Biochemist: How does a binder cover a largely helical surface where aromatic and small side chains lie beside acidic ones? The target is a RelE/ParE family toxin from a Spirosomataceae type II toxin-antitoxin system.

Its sequence is: MGGRKIIVRQSVADSIAGIAWFIESKGLVKTAEKFSDSVYDFLEKLGQPLREYNVCRDPDRALLGYKCVVFKKKYTIVFIESTDELLICEFIPSKLIYW

The starting nanobody is: QVQLVESGGGLVQAGDSLRLSCAASGLVSSIVAMGWFRQAPGREREFVASIVVSDGQTYGTDSVKGRFAISRDNAKNTMYLQMNSLKPEDTAVYYCAARVSQSVRSYEDYWGQGTQVTVSS

The two are predicted to dock like this:
């Protein structure tokens, strides 16, 4: 029927705001706003119907059943899937979650 | 309503170290990130380093990477800037700042009054 609800953990919202603040602090105010908006737009699209996601490659997250997707080739979004919602658990640079 | 008080500035020689502190008070549970900025005479204020409160991720400008390290003591609501291998070019007033959540995706920034760091050759 419809898509799944996106629930964003406070730590994720804080991470996005901290990255945006870093961009803004370099004098790139418009870029910071676009970054924040693009992340949240991407998150909303994750809830679209009939989407399937891979478990994370990182062994510890994979063991716990976490799903991972890459945003703009630079950040990894870590989340938990359920029937009715996606809980967004982490938003971090992909290089910190490699293996 | 967050108050920020910097300390630890002073006059040092090139190559020396200093540690700046920024004590936060008020609605500290709403702080999402803290950071250090600096302003040298005749120059615009520039970003130095920041830390995200929830997960401890740090960011820093290229000119201080490898020399400065930002950290935070959650229990004391105090942020630190460890400054090593100081150069005369690091001479500036250093400001503590915090980004504070007001509501969903709405933030406000608070600033300290600054602490002077002077590095002589």

Structural biologist: It has to bury nonpolar surface without stranding charges. All structures and binding outcomes here are computed, not measured. Numbering runs sequentially along each chain, without an antibody scheme.

Biochemist: Take Met34→Val in the binder's CDR1 with Asp109→Trp in CDR3. Met34 grazes target Trp21, and Asp109 lies near the like-charged target Glu24. Is this variant a weaker or stronger partner?

Structural biologist: Much weaker, the prediction suggests. No reliable pose emerges, so contacts cannot explain the loss, and neither replacement can be blamed alone.

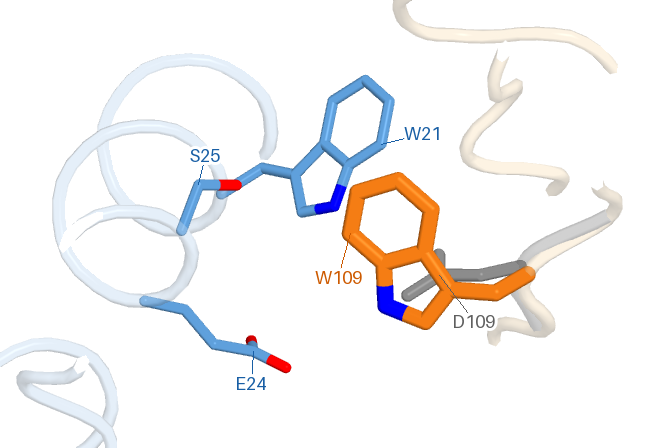
Asp109→Trp overlaid on the earlier pose, with the old side chain gray, the new one orange, and target Trp21, Glu24 and Ser25 blue. In every panel, a dashed line is a polar contact in that particular model; the text follows the consensus of the predictions, so the two can differ.

Biochemist: Val52 in CDR2 rests against target Gly18. Before I order Val52→Ile with Asp109→Ser, which removes the acid near target Glu24, does the pair hurt binding?

Structural biologist: Yes, predicted binding suffers. The complex is too uncertain to read contacts from, and the starting design remains the running best.

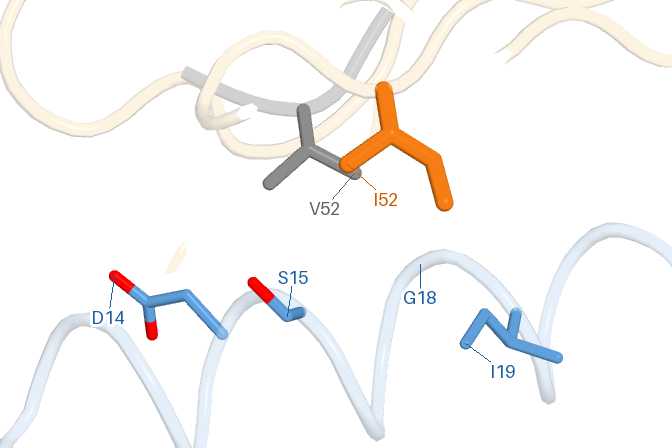
Val52→Ile beside target Gly18 and Ile19.

Biochemist: Does Val52→Ile alone, at that same contact with target Gly18, improve binding?

Structural biologist: Yes, computed binding goes up, and this becomes the running best. Ile52 reaches target Ile19 as well as Gly18, so its extra carbon probably fills nonpolar space. That also implicates Ser109 in the previous loss: simply removing the charge there seems insufficient.

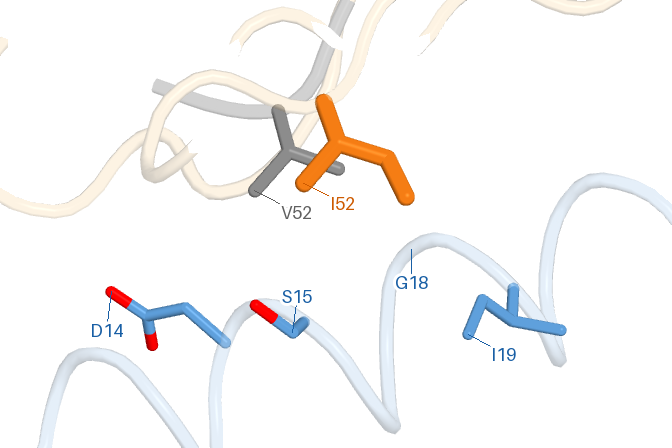
Val52→Ile with target Asp14, Ser15, Gly18 and Ile19.

Biochemist: Say whether Ile52→Val with Val104→Ser raises binding. Ile52 touches target Gly18 and Ile19, while Val104 in CDR3 has no consistent partner.

Structural biologist: It doesn't; it lowers predicted binding. Val52 keeps only target Gly18, and Ser104 finds no lasting contact. Binder Asp55 gains a hydrogen bond to target Ser15, but binder Gln57 leaves target Leu96. Reduced packing at 52 is a plausible cause, though Ser104 may contribute.

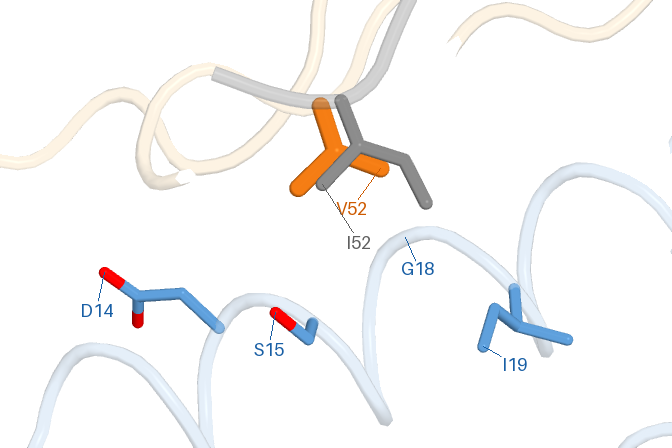
Ile52→Val beside target Gly18 and Ile19.

Biochemist: Ser50 in CDR2 just brushes target Phe22. Suppose Ser50→Asp were present. Would this be a poorer binder?

Structural biologist: Yes, a far poorer one by prediction, with no dependable pose. I infer that a carboxylate is costly beside this aromatic surface, where it would shed water without gaining a countercharge.

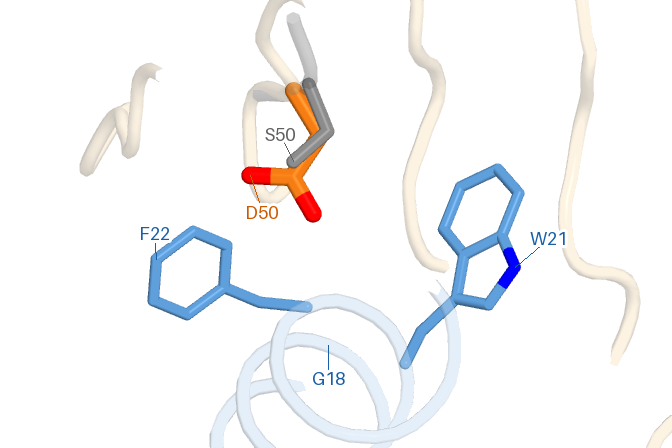
Ser50→Asp near target Gly18, Trp21 and Phe22.

Biochemist: Is Ile52→Ser with Ala98→Val an upgrade? Ile52 covers target Gly18 and Ile19, and Ala98 in CDR3 skims target Trp21.

Structural biologist: No, a predicted downgrade. Ser52 holds no steady contact, Val98 still only skims the tryptophan, and binder Gln57 loses target Leu96. Serine is probably too short and polar for this patch, although its effect isn't isolated.

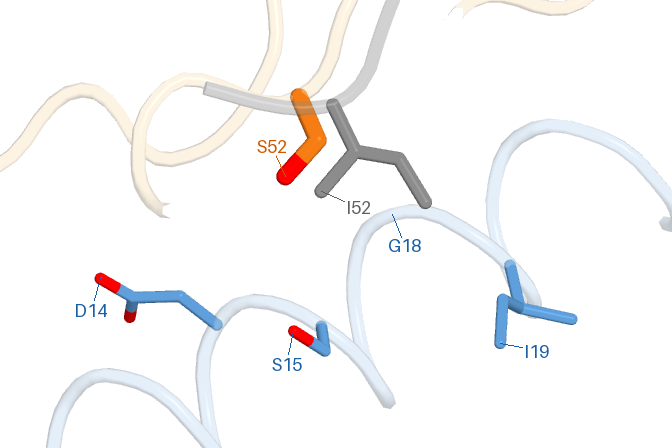
Ile52→Ser beside target Gly18 and Ile19.

Biochemist: Gly35 in CDR1 lightly touches target Trp21, and Asp109 still neighbours target Glu24. Do Gly35→Pro and Asp109→His make a weaker or stronger partner?

Structural biologist: Far weaker, as modelled, and without a trustworthy placement. Proline might distort the backbone where glycine fits, but the histidine could also be responsible.

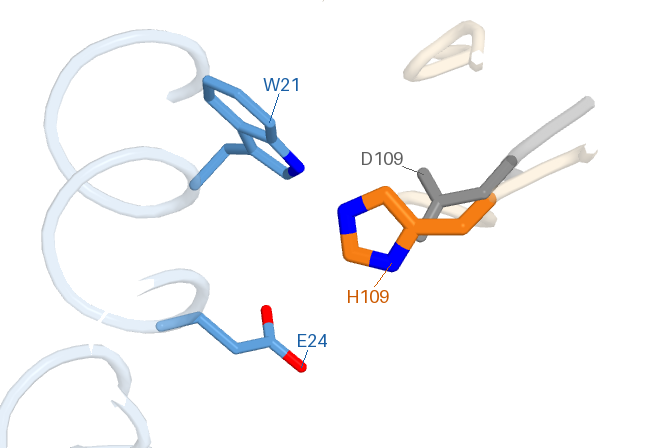
Asp109→His near target Trp21 and Glu24.

Biochemist: Before Gly35→Tyr with Ser50→Ile goes on the order sheet, does it hurt binding? The old residues make glancing contact with target Trp21 and Phe22, respectively.

Structural biologist: Yes, expected binding suffers badly, and no clear binding mode remains. These small binder residues may leave room for the target's rings, which added bulk would crowd.

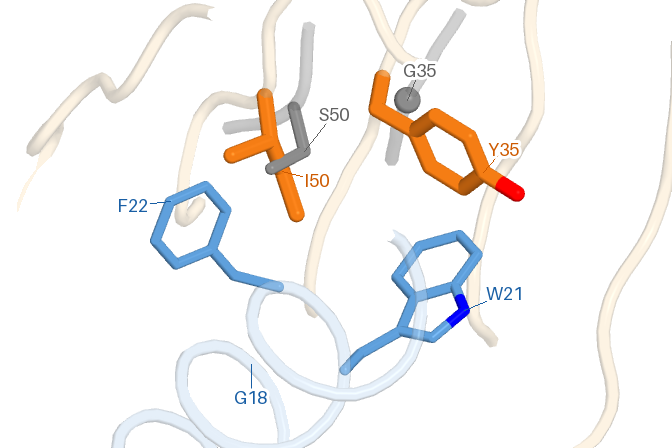
Ser50→Ile and Gly35→Tyr near target Gly18, Trp21 and Phe22.

Biochemist: In CDR3, Ala97 sits against target Trp21 and Ser101 scarcely reaches target Gln10. Does Ala97→Val with Ser101→Thr bind better?

Structural biologist: No, it is predicted to bind much worse, and its pose is unresolved. A branched side chain at 97 might crowd the tryptophan, but I can't separate that from the threonine's effect.

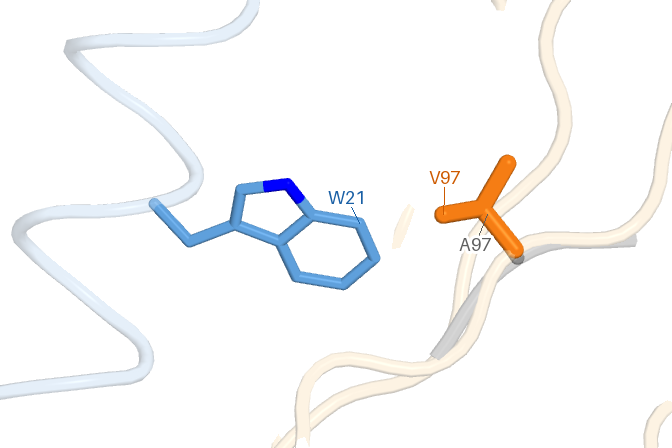
Ala97→Val beside target Trp21.

Biochemist: Ala33 in CDR1 also lies against target Trp21. Say whether Ala33→Leu raises binding.

Structural biologist: It doesn't; computed binding drops sharply, with no convincing complex. Here a single replacement is responsible. Both side chains are nonpolar, so size is the likely problem: a methyl group appears to fit beside the indole ring where leucine cannot.

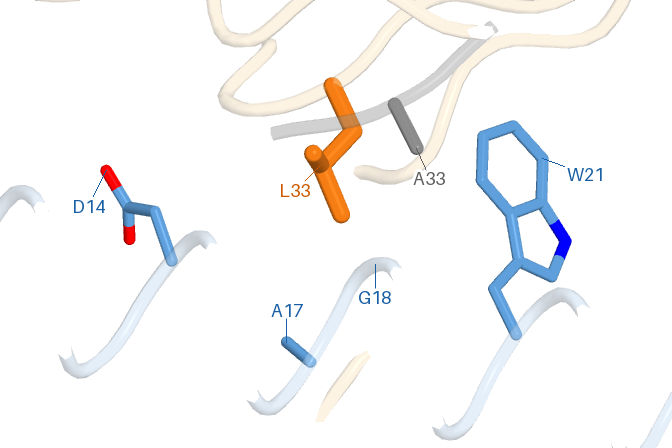
Ala33→Leu near target Ala17, Gly18 and Trp21.

Biochemist: Val32 in CDR1 touches target Asp14. Arg105 in CDR3 forms a salt bridge with target Asp37 and leans on target Tyr40. With Val32→Leu and Arg105→Trp, would the binder be poorer?

Structural biologist: No, it is predicted to be about as good, and neither replacement is kept. Leu32 touches target Asp14 and Ala17, while Trp105 has no stable partner. A gain may offset a loss, or both may matter little.

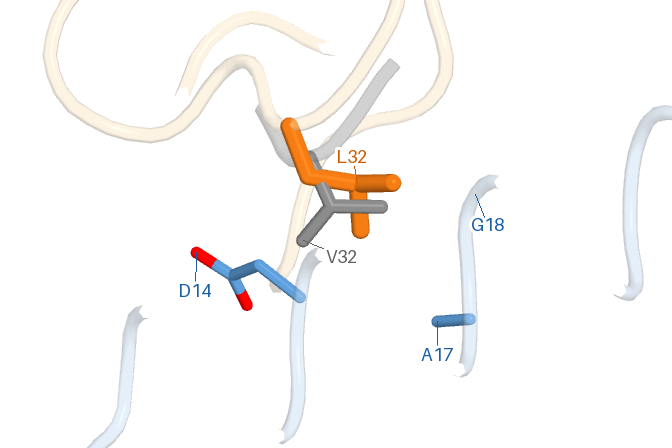
Val32→Leu beside target Asp14, Ala17 and Gly18.

Biochemist: In the running best, Ser54 in CDR2 hydrogen-bonds to target Ser15, and Ala97 meets target Trp21. Is Ser54→Asp with Ala97→Arg an upgrade?

Structural biologist: No, a large computed downgrade. Asp54 only grazes target Ser11 and Ser15. Arg97 touches target Trp21, but the binder's framework Phe37 loses that ring. Arginine may disrupt the aromatic packing, and the lost hydrogen bond may add to the cost.

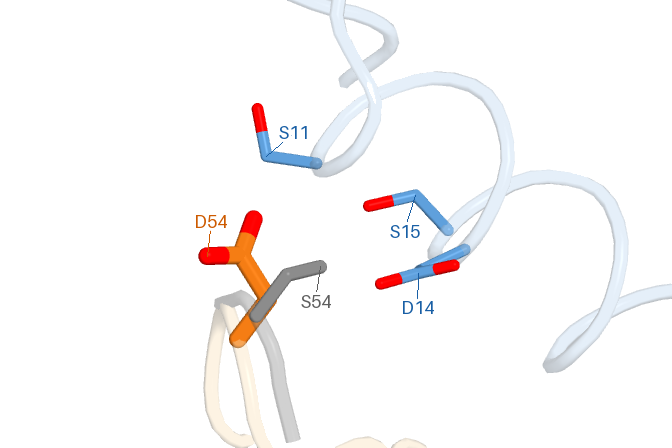
Ser54→Asp near target Ser11, Asp14 and Ser15.

Biochemist: Is Ser54→Asn with Tyr107→Leu weaker or stronger? Ser54 has that bond to target Ser15, and Tyr107 in CDR3 rests on target Ala17.

Structural biologist: Weaker, the prediction indicates. Asn54 keeps the bond, packs against target Ser11 and hydrogen-bonds to its backbone, while Leu107 retains target Ala17. However, binder Gln57 loses target Leu96, and binder Arg105 loses target Tyr40. The local contacts don't explain the decline; those other losses or the missing ring might.

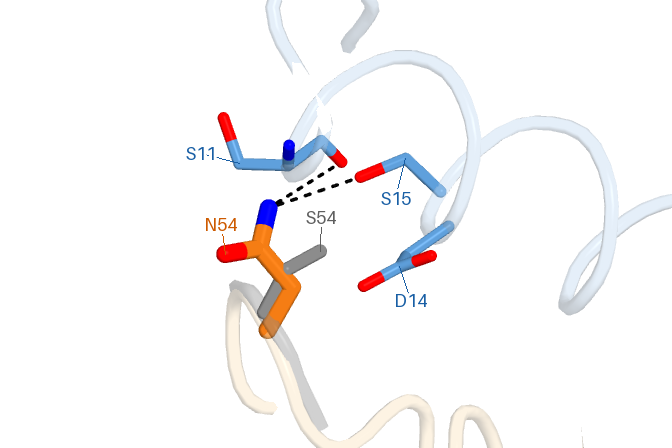
Ser54→Asn near target Ser11, Asp14 and Ser15.

Biochemist: Val28 in CDR1 has no regular target contact, and Ser101 hardly meets target Gln10. Before I order Val28→Thr with Ser101→Arg, does it hurt binding?

Structural biologist: No, it is predicted to help, and both enter the running best. Arg101 lies against target Gln10 and Asp14 and forms a salt bridge with the latter, which also gains a hydrogen bond from binder Tyr107. Binder Ile52, Gln57 and Arg105 lose their respective contacts with target Ile19, Leu96 and Asp37. Thr28 remains unengaged, so the new charge pairing is the likelier cause, though unproven.

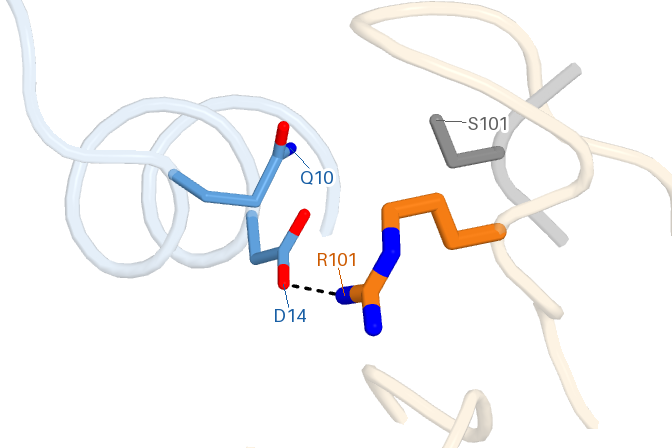
Ser101→Arg beside target Gln10 and Asp14.

Biochemist: Arg99 in CDR3 contacts target Trp21 and pairs with target Glu24. Asp109, still near that acid, now touches and hydrogen-bonds to the tryptophan. Does Arg99→Tyr with Asp109→Thr bind better?

Structural biologist: Yes, modelled binding rises, and both are carried forward. Tyr99 covers target Ala17 and Trp21, while Thr109 preserves the packing and hydrogen bond without a negative charge. Broader nonpolar contact and less repulsion may together outweigh the lost salt bridge. The earlier replacements at 109 all retained Arg99, so context may matter.

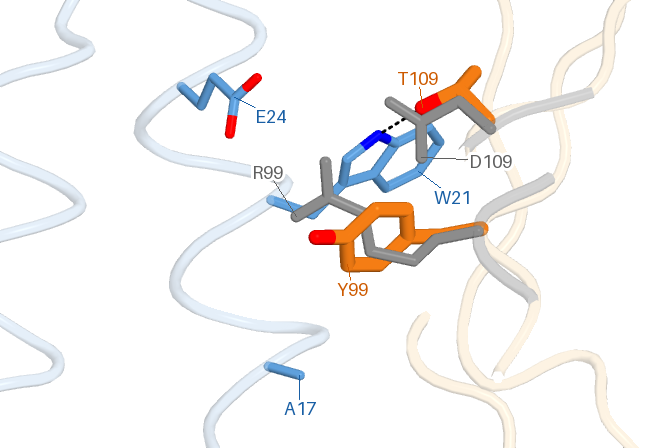
Arg99→Tyr and Asp109→Thr near target Ala17, Trp21 and Glu24.

Biochemist: Suppose Tyr99→Arg and Arg101→Pro were present. Tyr99 contacts target Ala17 and Trp21, and Arg101 engages target Gln10 and Asp14. Would the binder be poorer?

Structural biologist: Yes, far poorer in the prediction, with no settled pose. Proline cannot form the salt bridge and may bend the loop unfavorably, while losing the tyrosine could weaken packing.

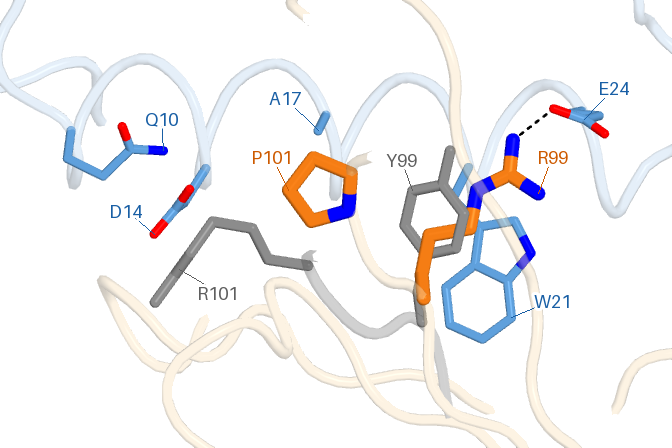
Tyr99→Arg and Arg101→Pro near target Gln10, Asp14, Ala17 and Trp21.

Biochemist: In CDR2, Ser54 hydrogen-bonds to target Ser15, and Asp55 now touches target Leu96. Is Ser54→Ile with Asp55→Leu an upgrade?

Structural biologist: Yes, a predicted upgrade, and the new running best. Ile54 rests against target Ser11, and Leu55 spans target Ser15 and the strand residue Ile92. Nonpolar packing between helix and strand seems to repay the lost hydrogen bond, though the credit belongs to the pair.

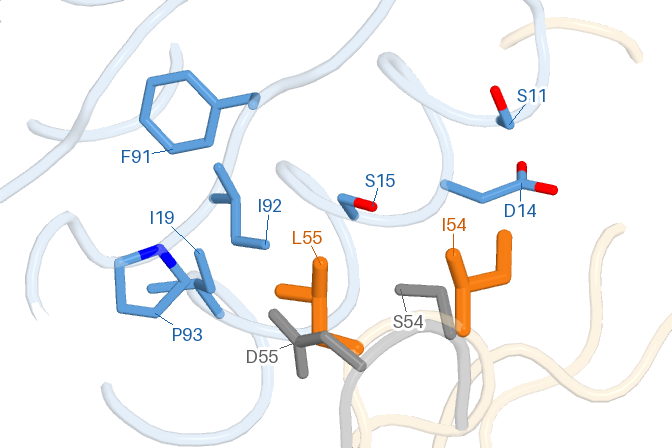
Asp55→Leu and Ser54→Ile near target Ser11, Ser15 and Ile92.

Biochemist: Ala98 brushes target Trp21. Tyr107 now lies against target Asp14 and Ala17 and hydrogen-bonds to target Gln10, Asp14 and the Ala13 backbone. Say whether Ala98→Gly with Tyr107→Phe raises binding.

Structural biologist: It doesn't; predicted binding is essentially flat, and the running best stands. Gly98 still brushes the tryptophan, and Phe107 keeps the packing without the hydrogen bonds. The ring may matter more than its hydroxyl, unless the glycine compensates.

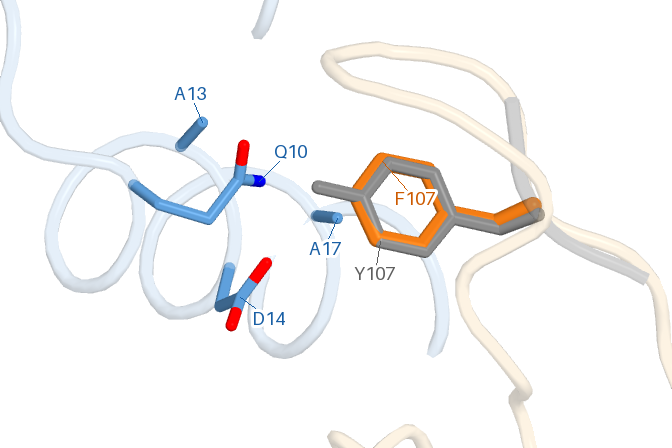
Tyr107→Phe near target Gln10, Ala13, Asp14 and Ala17.

Biochemist: Which design is best overall?

Structural biologist: The one carrying Val28→Thr, Val52→Ile, Ser54→Ile, Asp55→Leu, Arg99→Tyr, Ser101→Arg and Asp109→Thr. It is predicted to bind far better than the start, with a confidently modelled interface.

Its sequence is: QVQLVESGGGLVQAGDSLRLSCAASGLTSSIVAMGWFRQAPGREREFVASIIVILGQTYGTDSVKGRFAISRDNAKNTMYLQMNSLKPEDTAVYYCAAYVRQSVRSYETYWGQGTQVTVSS

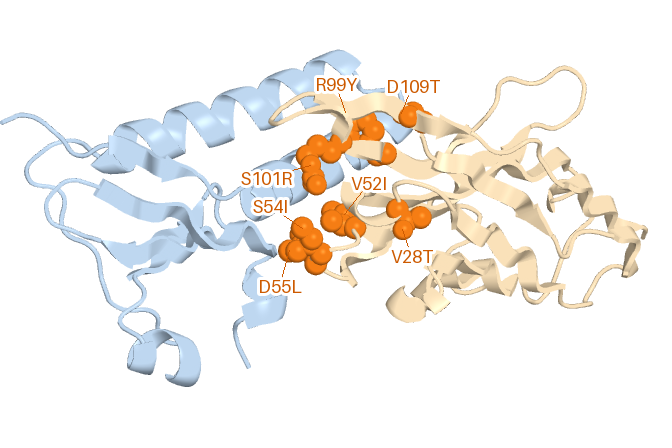
The final complex, with the target pale blue, the binder pale orange, and side chains that differ from the start as orange spheres.

Biochemist: So what does this target want from a binder?

Structural biologist: The predictions favor a close fit around target Trp21, with small Ala33 and Ala97, aromatic Phe37 and Tyr99, and a hydrogen bond from Thr109 on the binder. Binder Phe47 and Tyr59 cover target Phe22, though no variant tests them. In CDR2, they favor aliphatic side chains at 52, 54 and 55 against the target's helix and adjoining strand. Near target Asp14, they favor a positive residue at binder 101 and probably an aromatic ring at 107. Several of these preferences rest on paired replacements.

They disfavor bulk at binder 33 and an acid at 50. Less certainly, they argue against enlarging 35 or 97, shortening 52, putting proline at 101, or replacing Asp109 while Arg99 remains.